The target is ribosome maturation factor RimM from Spirochaetota.

Target sequence: MPSKFSTEPESLIAIGSVRTSFGVHGWVKVASHSGEWPHFYALNSVVLEDVQTGNRIPFEIEGFTMHHGGGILKFAGLDSPEKAKMLAGREILAAREFAAPLGADEWYLKDLTGLAMVTEQGGELGKIVGVIEAADDILEVRRGDGSSFMVPFRQQFVSEPDFAAQTIVLFAPWLAE

Starting minibinder: MRRRRTEEEQRLLDLLRARLEVRRRKRAFRYFGDRPGYRVRIRRDDADILENFEEELRELYRR

Structure prediction before any mutation:
Amino acid sequence: MPSKFSTEPESLIAIGSVRTSFGVHGWVKVASHSGEWPHFYALNSVVLEDVQTGNRIPFEIEGFTMHHGGGILKFAGLDSPEKAKMLAGREILAAREFAAPLGADEWYLKDLTGLAMVTEQGGELGKIVGVIEAADDILEVRRGDGSSFMVPFRQQFVSEPDFAAQTIVLFAPWLAE
Amino acid sequence: MRRRRTEEEQRLLDLLRARLEVRRRKRAFRYFGDRPGYRVRIRRDDADILENFEEELRELYRR
């Protein structure tokens, strides 16, 4: 079975963030990084990370449900709005198998970021630094001089990523000009 | 090895550059580098990329 994930052993990936407390029994509103919610229903545990300090607190999940188009989570043992408010802004980390599932033609942005875009001859053009959501997903590739070029993520323009080599091949070099 | 770009290639390149400039100007930068769970999809169809990008640019410049 071909792997769609990085070849690195994976422990945790950020799937969302805590926004604010909800109600008086310790629920929190959450934002989903993928914009999807089904994978939240399967969560048994998460790690909440303070992005400023790197401090991580593990929690067991007591429940998840949808409320007015957004998700709310309940953590075991956290039963007051005051304690829920203390979690606001933390990243919600989960094991990769609990992240939004990948379709056949998809990769996580985390795994594409940092790959070298190369010519068919192997010359490095730059590194992927991000994605712009548009009609196509558009890769932003940063050159060594700090400038960027953009490549629509289409099979006529680029290969699939090669994680062993940490590269992606640009078939359409005129996009890099 | 060095060949002249076709008119279609040049037009797509111009549209991509305009898209980057609009993004920078409008401060609506959706830089997904800090969204590690965002799923990026490769397109495998041959849908008309120029028409789609031209329509998207018209939407961005309308307001």

All structures and binding effects here are computed rather than measured, and they may be mistaken.

The first mutant of the binder is R39→H + I49→A + E56→K. On the strand, R39 forms a salt bridge with target E36 and lies against A100, L102, E106 and Y108. In helix 2, I49 packs against target P152, R154 and F157, and E56 hydrogen-bonds to the target's A135 backbone. Computed binding goes down. The mutant has no reliable pose, so the cause cannot be traced to one substitution.

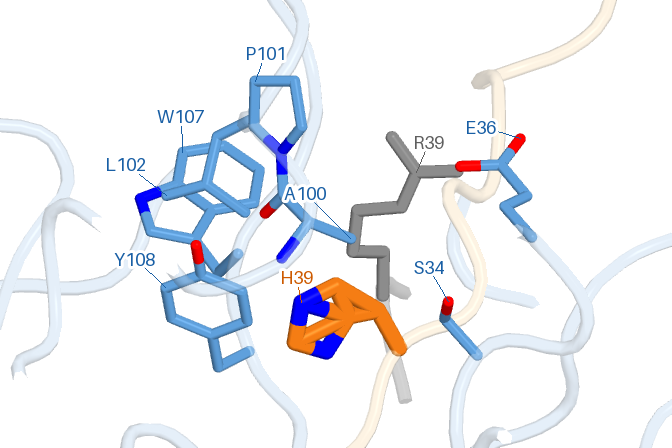
R39→H overlaid on the starting pose near target E36, L102 and Y108, with the old side chain gray, the new one orange and target residues blue. Each close-up shows one of several predicted models, with close polar atoms joined by dashes; a bond that most other predictions lack is treated as absent in the text.

R35→Y changes a loop residue that rests against target H33. The substitution is expected to help, and this mutant becomes the incumbent. Y35 still packs against H33 and adds a hydrogen bond to its backbone, while binder P36 gains a backbone hydrogen bond with target L109. An aromatic ring probably suits the histidine better than a flexible, charged chain does.

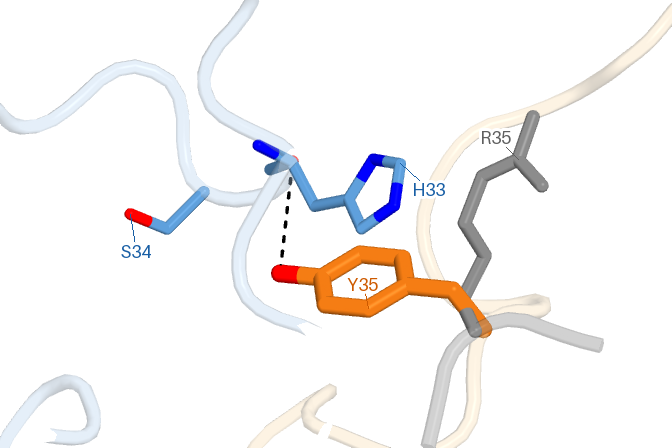
R35→Y beside target H33 and S34.

Y38→V + R43→E + R44→Q alters the loops flanking the strand. Y38 touches target V131 and E133 and hydrogen-bonds to D137. R43 forms a salt bridge with target D136, and R44 with D105 and E160. Computed binding falls. V38 loses the tyrosine's side-chain contacts, Q44 makes neither salt bridge, and E43 puts a negative charge beside D136. Each plausibly weakens the fit to this acidic surface.

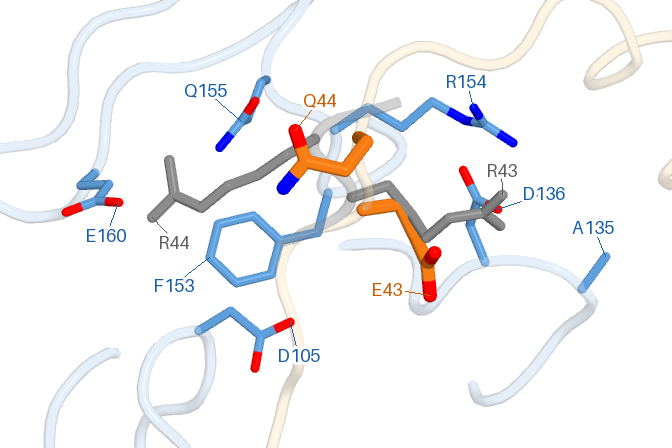
R43→E + R44→Q near target D105, D136 and E160.

R43→N is tested alone. Besides pairing with target D136, R43 hydrogen-bonds to the A135 backbone and sits near the like-charged R154. The change is expected to hurt. N43 hydrogen-bonds to D136 and keeps the backbone bonds to target F153 and Q155, but the A135 bond and the salt bridge disappear, as does binder D45's salt bridge with R154. These losses may outweigh the relief of repulsion in this background.

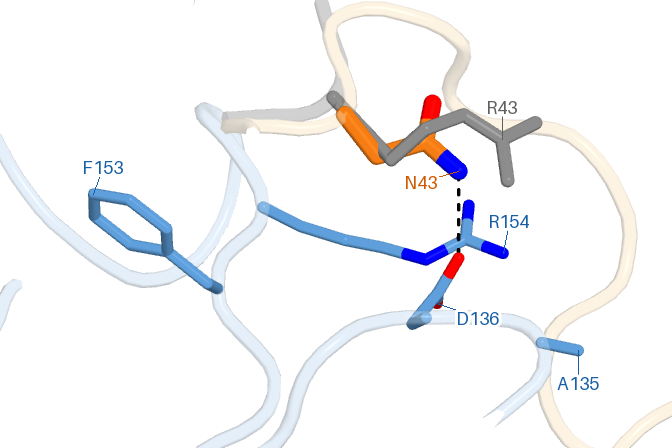
R43→N among target A135, D136, F153 and R154.

In R5→Q + F32→M + P36→R, the original R5 packs against target W174 and pairs with E177, F32 grazes E133, and P36 makes backbone hydrogen bonds with L109 and K110. Computed binding drops. Q5 and M32 make little or no contact, and R36 loses the backbone bonds while bringing a positive charge near target K110, a likely source of repulsion.

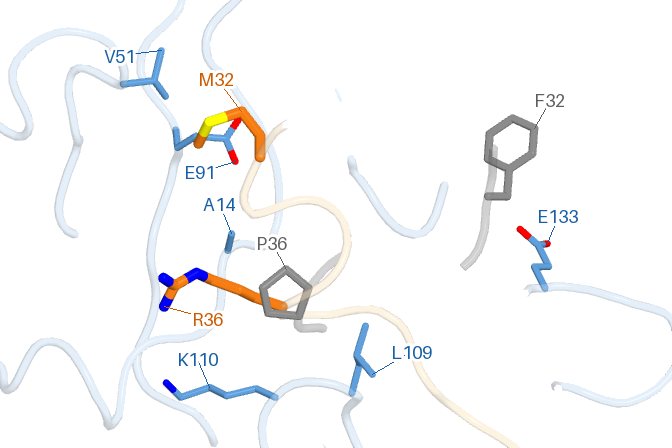
P36→R + F32→M with target L109, K110 and E133.

E9→Q + P36→S + I49→V involves E9, which packs against and hydrogen-bonds to target W174, along with P36 at target L109 and K110 and I49 at P152 and R154. Computed binding is essentially unchanged, and the incumbent stays. Q9 keeps the packing, S36 the bond to K110, and V49 the contact with R154. New contacts from binder R19, F29 and R30 may offset what is lost.

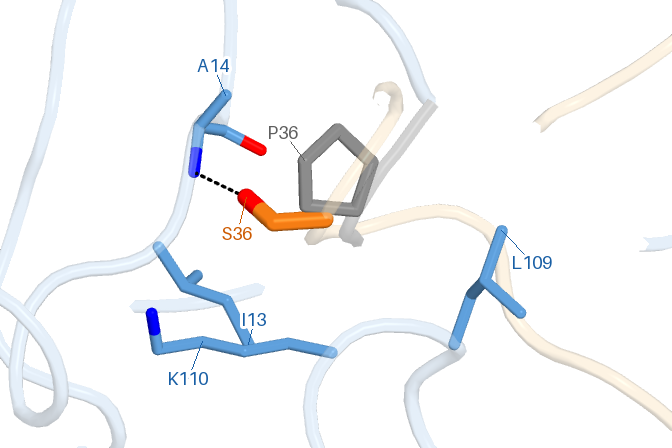
P36→S beside target L109 and K110.

E9→Q + L13→I + G33→S changes two helix 1 residues that lie on target W174, with L13 also reaching L175, and a loop glycine that only brushes target L109, V131 and E133. Computed binding goes up, and all three substitutions are carried forward. Q9 and I13 preserve the packing, S33 settles against V131, and binder R5 trades its salt bridge for hydrogen bonds to the target's W174 and E177 backbone. Serine may steady the loop, but its effect is not isolated.

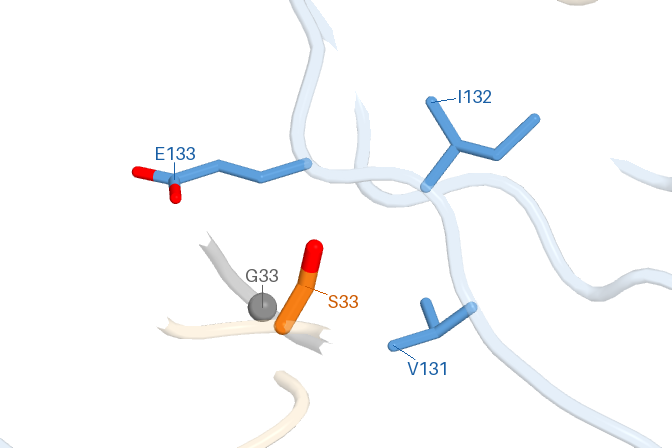
G33→S near target V131, I132 and E133.

Y35→R + A47→S + N52→D replaces the tyrosine on target H33, an alanine whose backbone bonds to target R154, and an asparagine at the edge of the interface. The combination is expected to hurt. R35 leaves H33 for target E49 and E91, and S47 adds a hydrogen bond to R154. D52 pairs with R154 but also approaches the acidic D136. That repulsion and reduced helix 1 packing on target I132 and I138 may outweigh the new polar contacts.

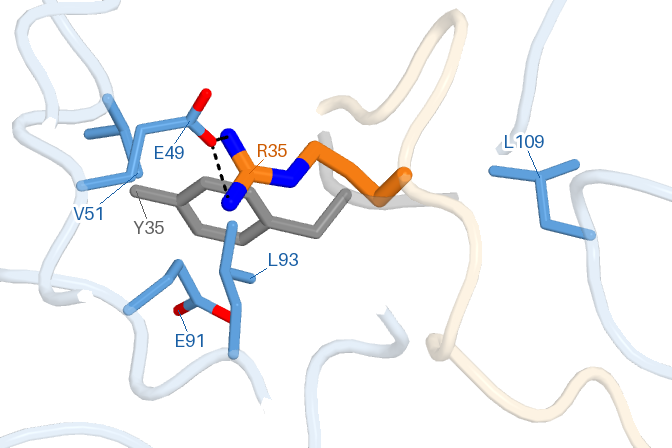
Y35→R near target E49 and E91, with the earlier binder overlaid on the new pose.

R43→N is tried alone in the current incumbent, where R43 still contacts target A135, D136 and R154. Computed binding goes down sharply. N43 again replaces the salt bridge with a hydrogen bond, and binder F32 loses its packing on target H33, S34 and G35. The local contacts do not explain why the penalty is larger here.

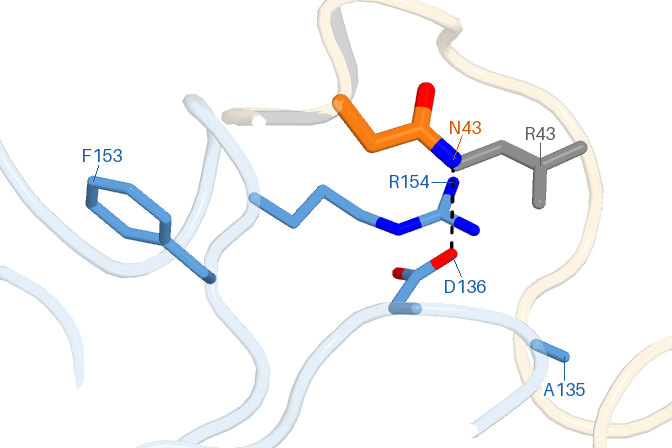
R43→N with target A135, D136 and R154.

R41→H + R44→K + D48→Q affects R41, which lies against target D105 and E106, R44, which pairs with D105 and E160 and hydrogen-bonds to Q155, and the peripheral D48. The mutant has lower computed binding. H41 loses contact with D105, and Q48 has no stable partner. K44 keeps the D105 salt bridge but loses E160 and the side-chain bond to Q155, suggesting that arginine's broad guanidinium group serves several partners better.

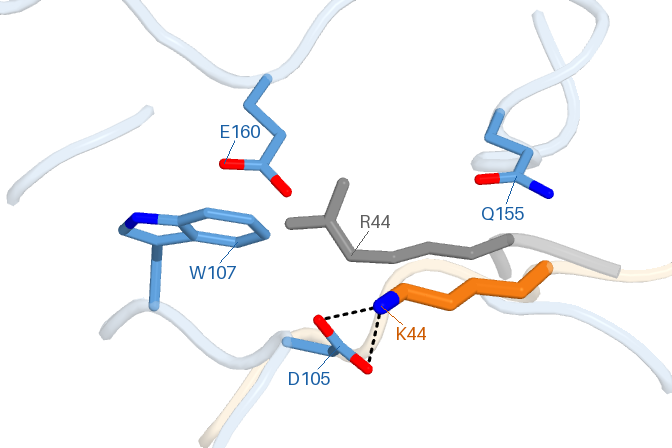
R44→K among target D105, Q155 and E160.

In Q9→I + I13→V + E56→P, the original Q9 and I13 cover target W174, with I13 also on L175, and E56 contacts A134 and A135. These substitutions are expected to hurt badly, and no dependable pose emerges. Proline may disrupt helix 2, and valine favors helices poorly, but neither explanation is tested separately.

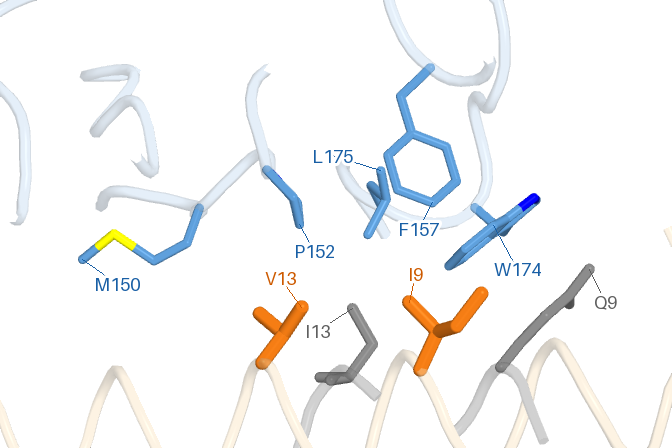
I13→V + Q9→I near target W174 and L175.

R24→F + D45→E + D46→N replaces a helix 1 arginine paired with target E140 and two loop aspartates. D45 bonds through its backbone to target Q156, while D46 makes only marginal contact. Computed binding falls steeply. F24 has no lasting contact, E45 bonds to target R154 instead, and N46 rests on Q156. The lost salt bridge and reduced helix 1 packing on target F157 and I138 may contribute.

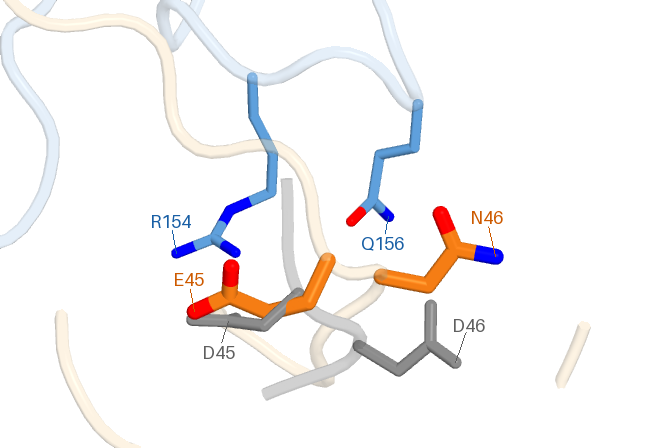
D45→E + D46→N beside target R154 and Q156.

L12→E + F32→L + R43→V changes L12, packed against target F157 and W174, F32, lying along target H33 to G35, and R43, paired with D136. A large drop in computed binding follows. E12 disengages, L32 moves to target V131 and E133, and V43 keeps its backbone bonds but loses D136. A carboxylate is probably a poor substitute for leucine against two aromatic rings.

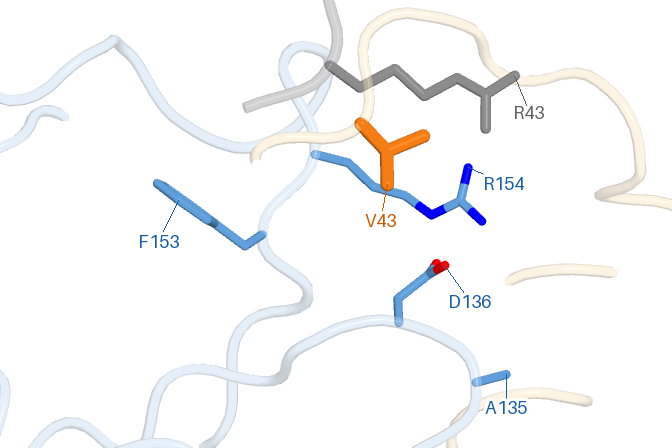
R43→V near target D136, F153 and R154.

R43→N + D46→P + E56→A alters the arginine at target D136, an aspartate barely reaching R154 and Q156, and the glutamate on A134 and A135. The set is expected to hurt considerably. N43 hydrogen-bonds to D136, P46 only skims Q156, and A56 loses contact. Since R43→N alone produces a large drop in this incumbent, the other two substitutions need not be responsible.

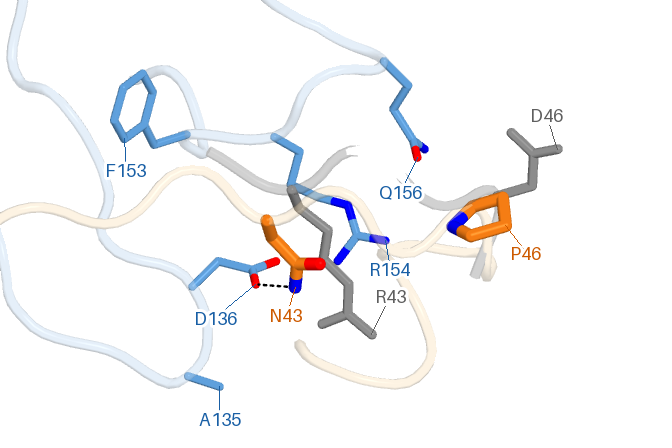
R43→N + D46→P with target D136, R154 and Q156.

P36→W + Y38→W + R44→H replaces P36 at target L109 and K110, Y38 at V131, E133 and D137, and R44 at D105, Q155 and E160. Computed binding is much lower. W36 reaches target T113 but loses the L109 bond, W38 abandons the tyrosine's side-chain partners for target H33, and H44 makes hydrogen bonds but no salt bridges. The bulky rings may not fit the loop's original placement.

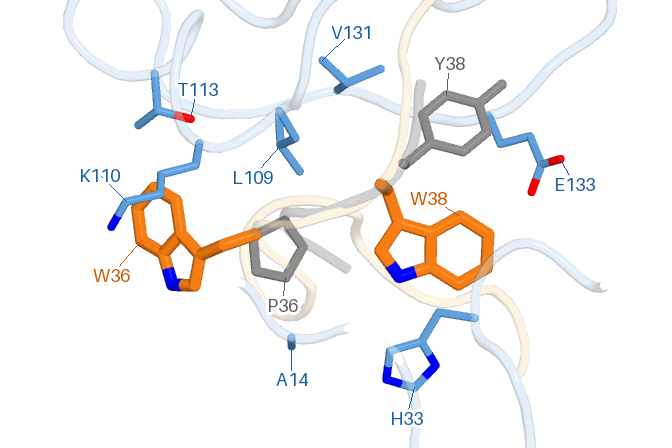
Y38→W + P36→W near target H33, K110, T113 and V131.

L12→Q + R24→T + D48→L changes the leucine on target F157 and W174, the arginine paired with E140, and an aspartate that grazes R154. Here computed binding goes down markedly. L48 packs against target Q156, but Q12 and T24 have no stable contacts, and binder L16 and R19 lose packing. As with glutamate, a polar residue at position 12 may loosen helix 1.

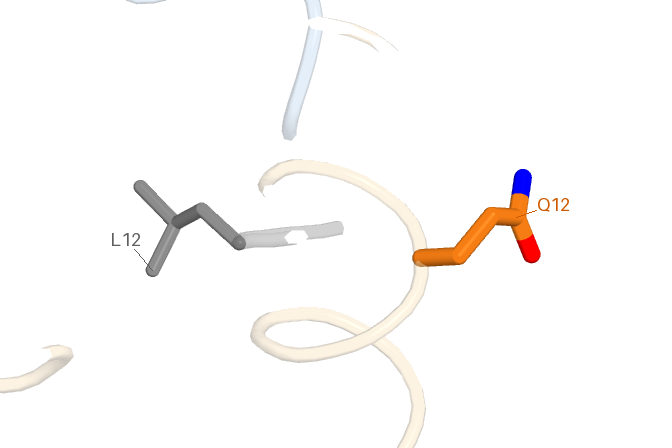
L12→Q, with the earlier binder overlaid on the new pose and no target residue close enough to draw.

L20→R + R30→N + R43→N involves L20, packed against target I132 and M150, R30, which has no steady partner, and R43 at target D136. The combination is expected to help and becomes the incumbent. R20 keeps the leucine's contacts, presumably through its aliphatic stem, N30 remains free, and N43 hydrogen-bonds to D136. Binder D45 and D46 gain contacts with target R154 and Q156, respectively. Because R43→N alone is strongly unfavorable in the same parent, the gain depends on L20→R, R30→N or both, although the contacts do not show why.

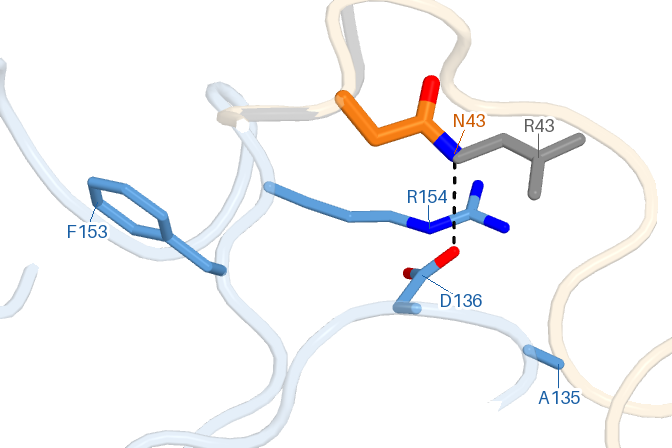
R43→N alongside target A135, D136, F153 and R154.

N43→H replaces the asparagine that hydrogen-bonds to target D136 and packs against R154. Computed binding declines. H43 keeps the packing and its backbone bonds but loses the bond to D136, and binder R44 loses its backbone bond to target Q155. The ring is probably less well placed than the amide to engage the aspartate.

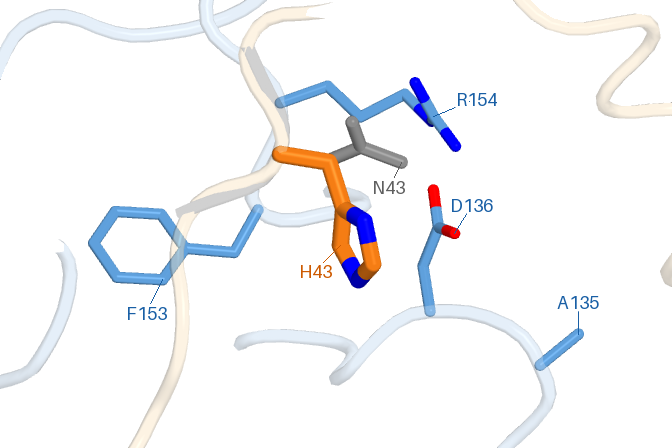
N43→H near target D136 and R154.

The best design overall carries E9→Q + L13→I + L20→R + R30→N + G33→S + R35→Y + R43→N. Its modelled interface is confident, and its predicted binding is far better than that of the starting design.

Final minibinder: MRRRRTEEQQRLIDLLRARREVRRRKRAFNYFSDYPGYRVRINRDDADILENFEEELRELYRR

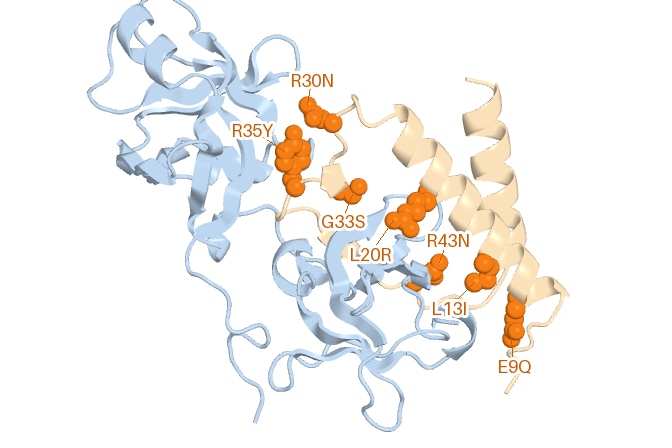
The final complex, with the target pale blue, the binder pale orange and side chains that differ from the start as orange spheres.

The predictions favor a binder whose residues 36 to 44 run along the target through backbone hydrogen bonds. V40 and I42 supply hydrophobic packing around target W107, L109 and F153, though neither is varied here. Arginines at binder positions 39, 41 and 44 meet the acidic target residues E36, E106, D105 and E160. Tyrosine is favored at 35, against target H33, and at 38, against V131 and D137. Position 43 appears to need a side chain that bonds to target D136: arginine, or asparagine when accompanied by the substitutions at 20 and 30.

On helix 1, the predictions favor nonpolar residues at 12, 13 and 16 against target F157, W174, I138 and M150, and accept arginine at 20. Helix 2 contributes I49, F53 and E56 around target P152, I138 and A135. Features to avoid, mostly inferred from combined substitutions, are polar residues at 12, a positive charge near target K110, negative charges near target D136, tryptophans at 36 and 38, and proline at 56.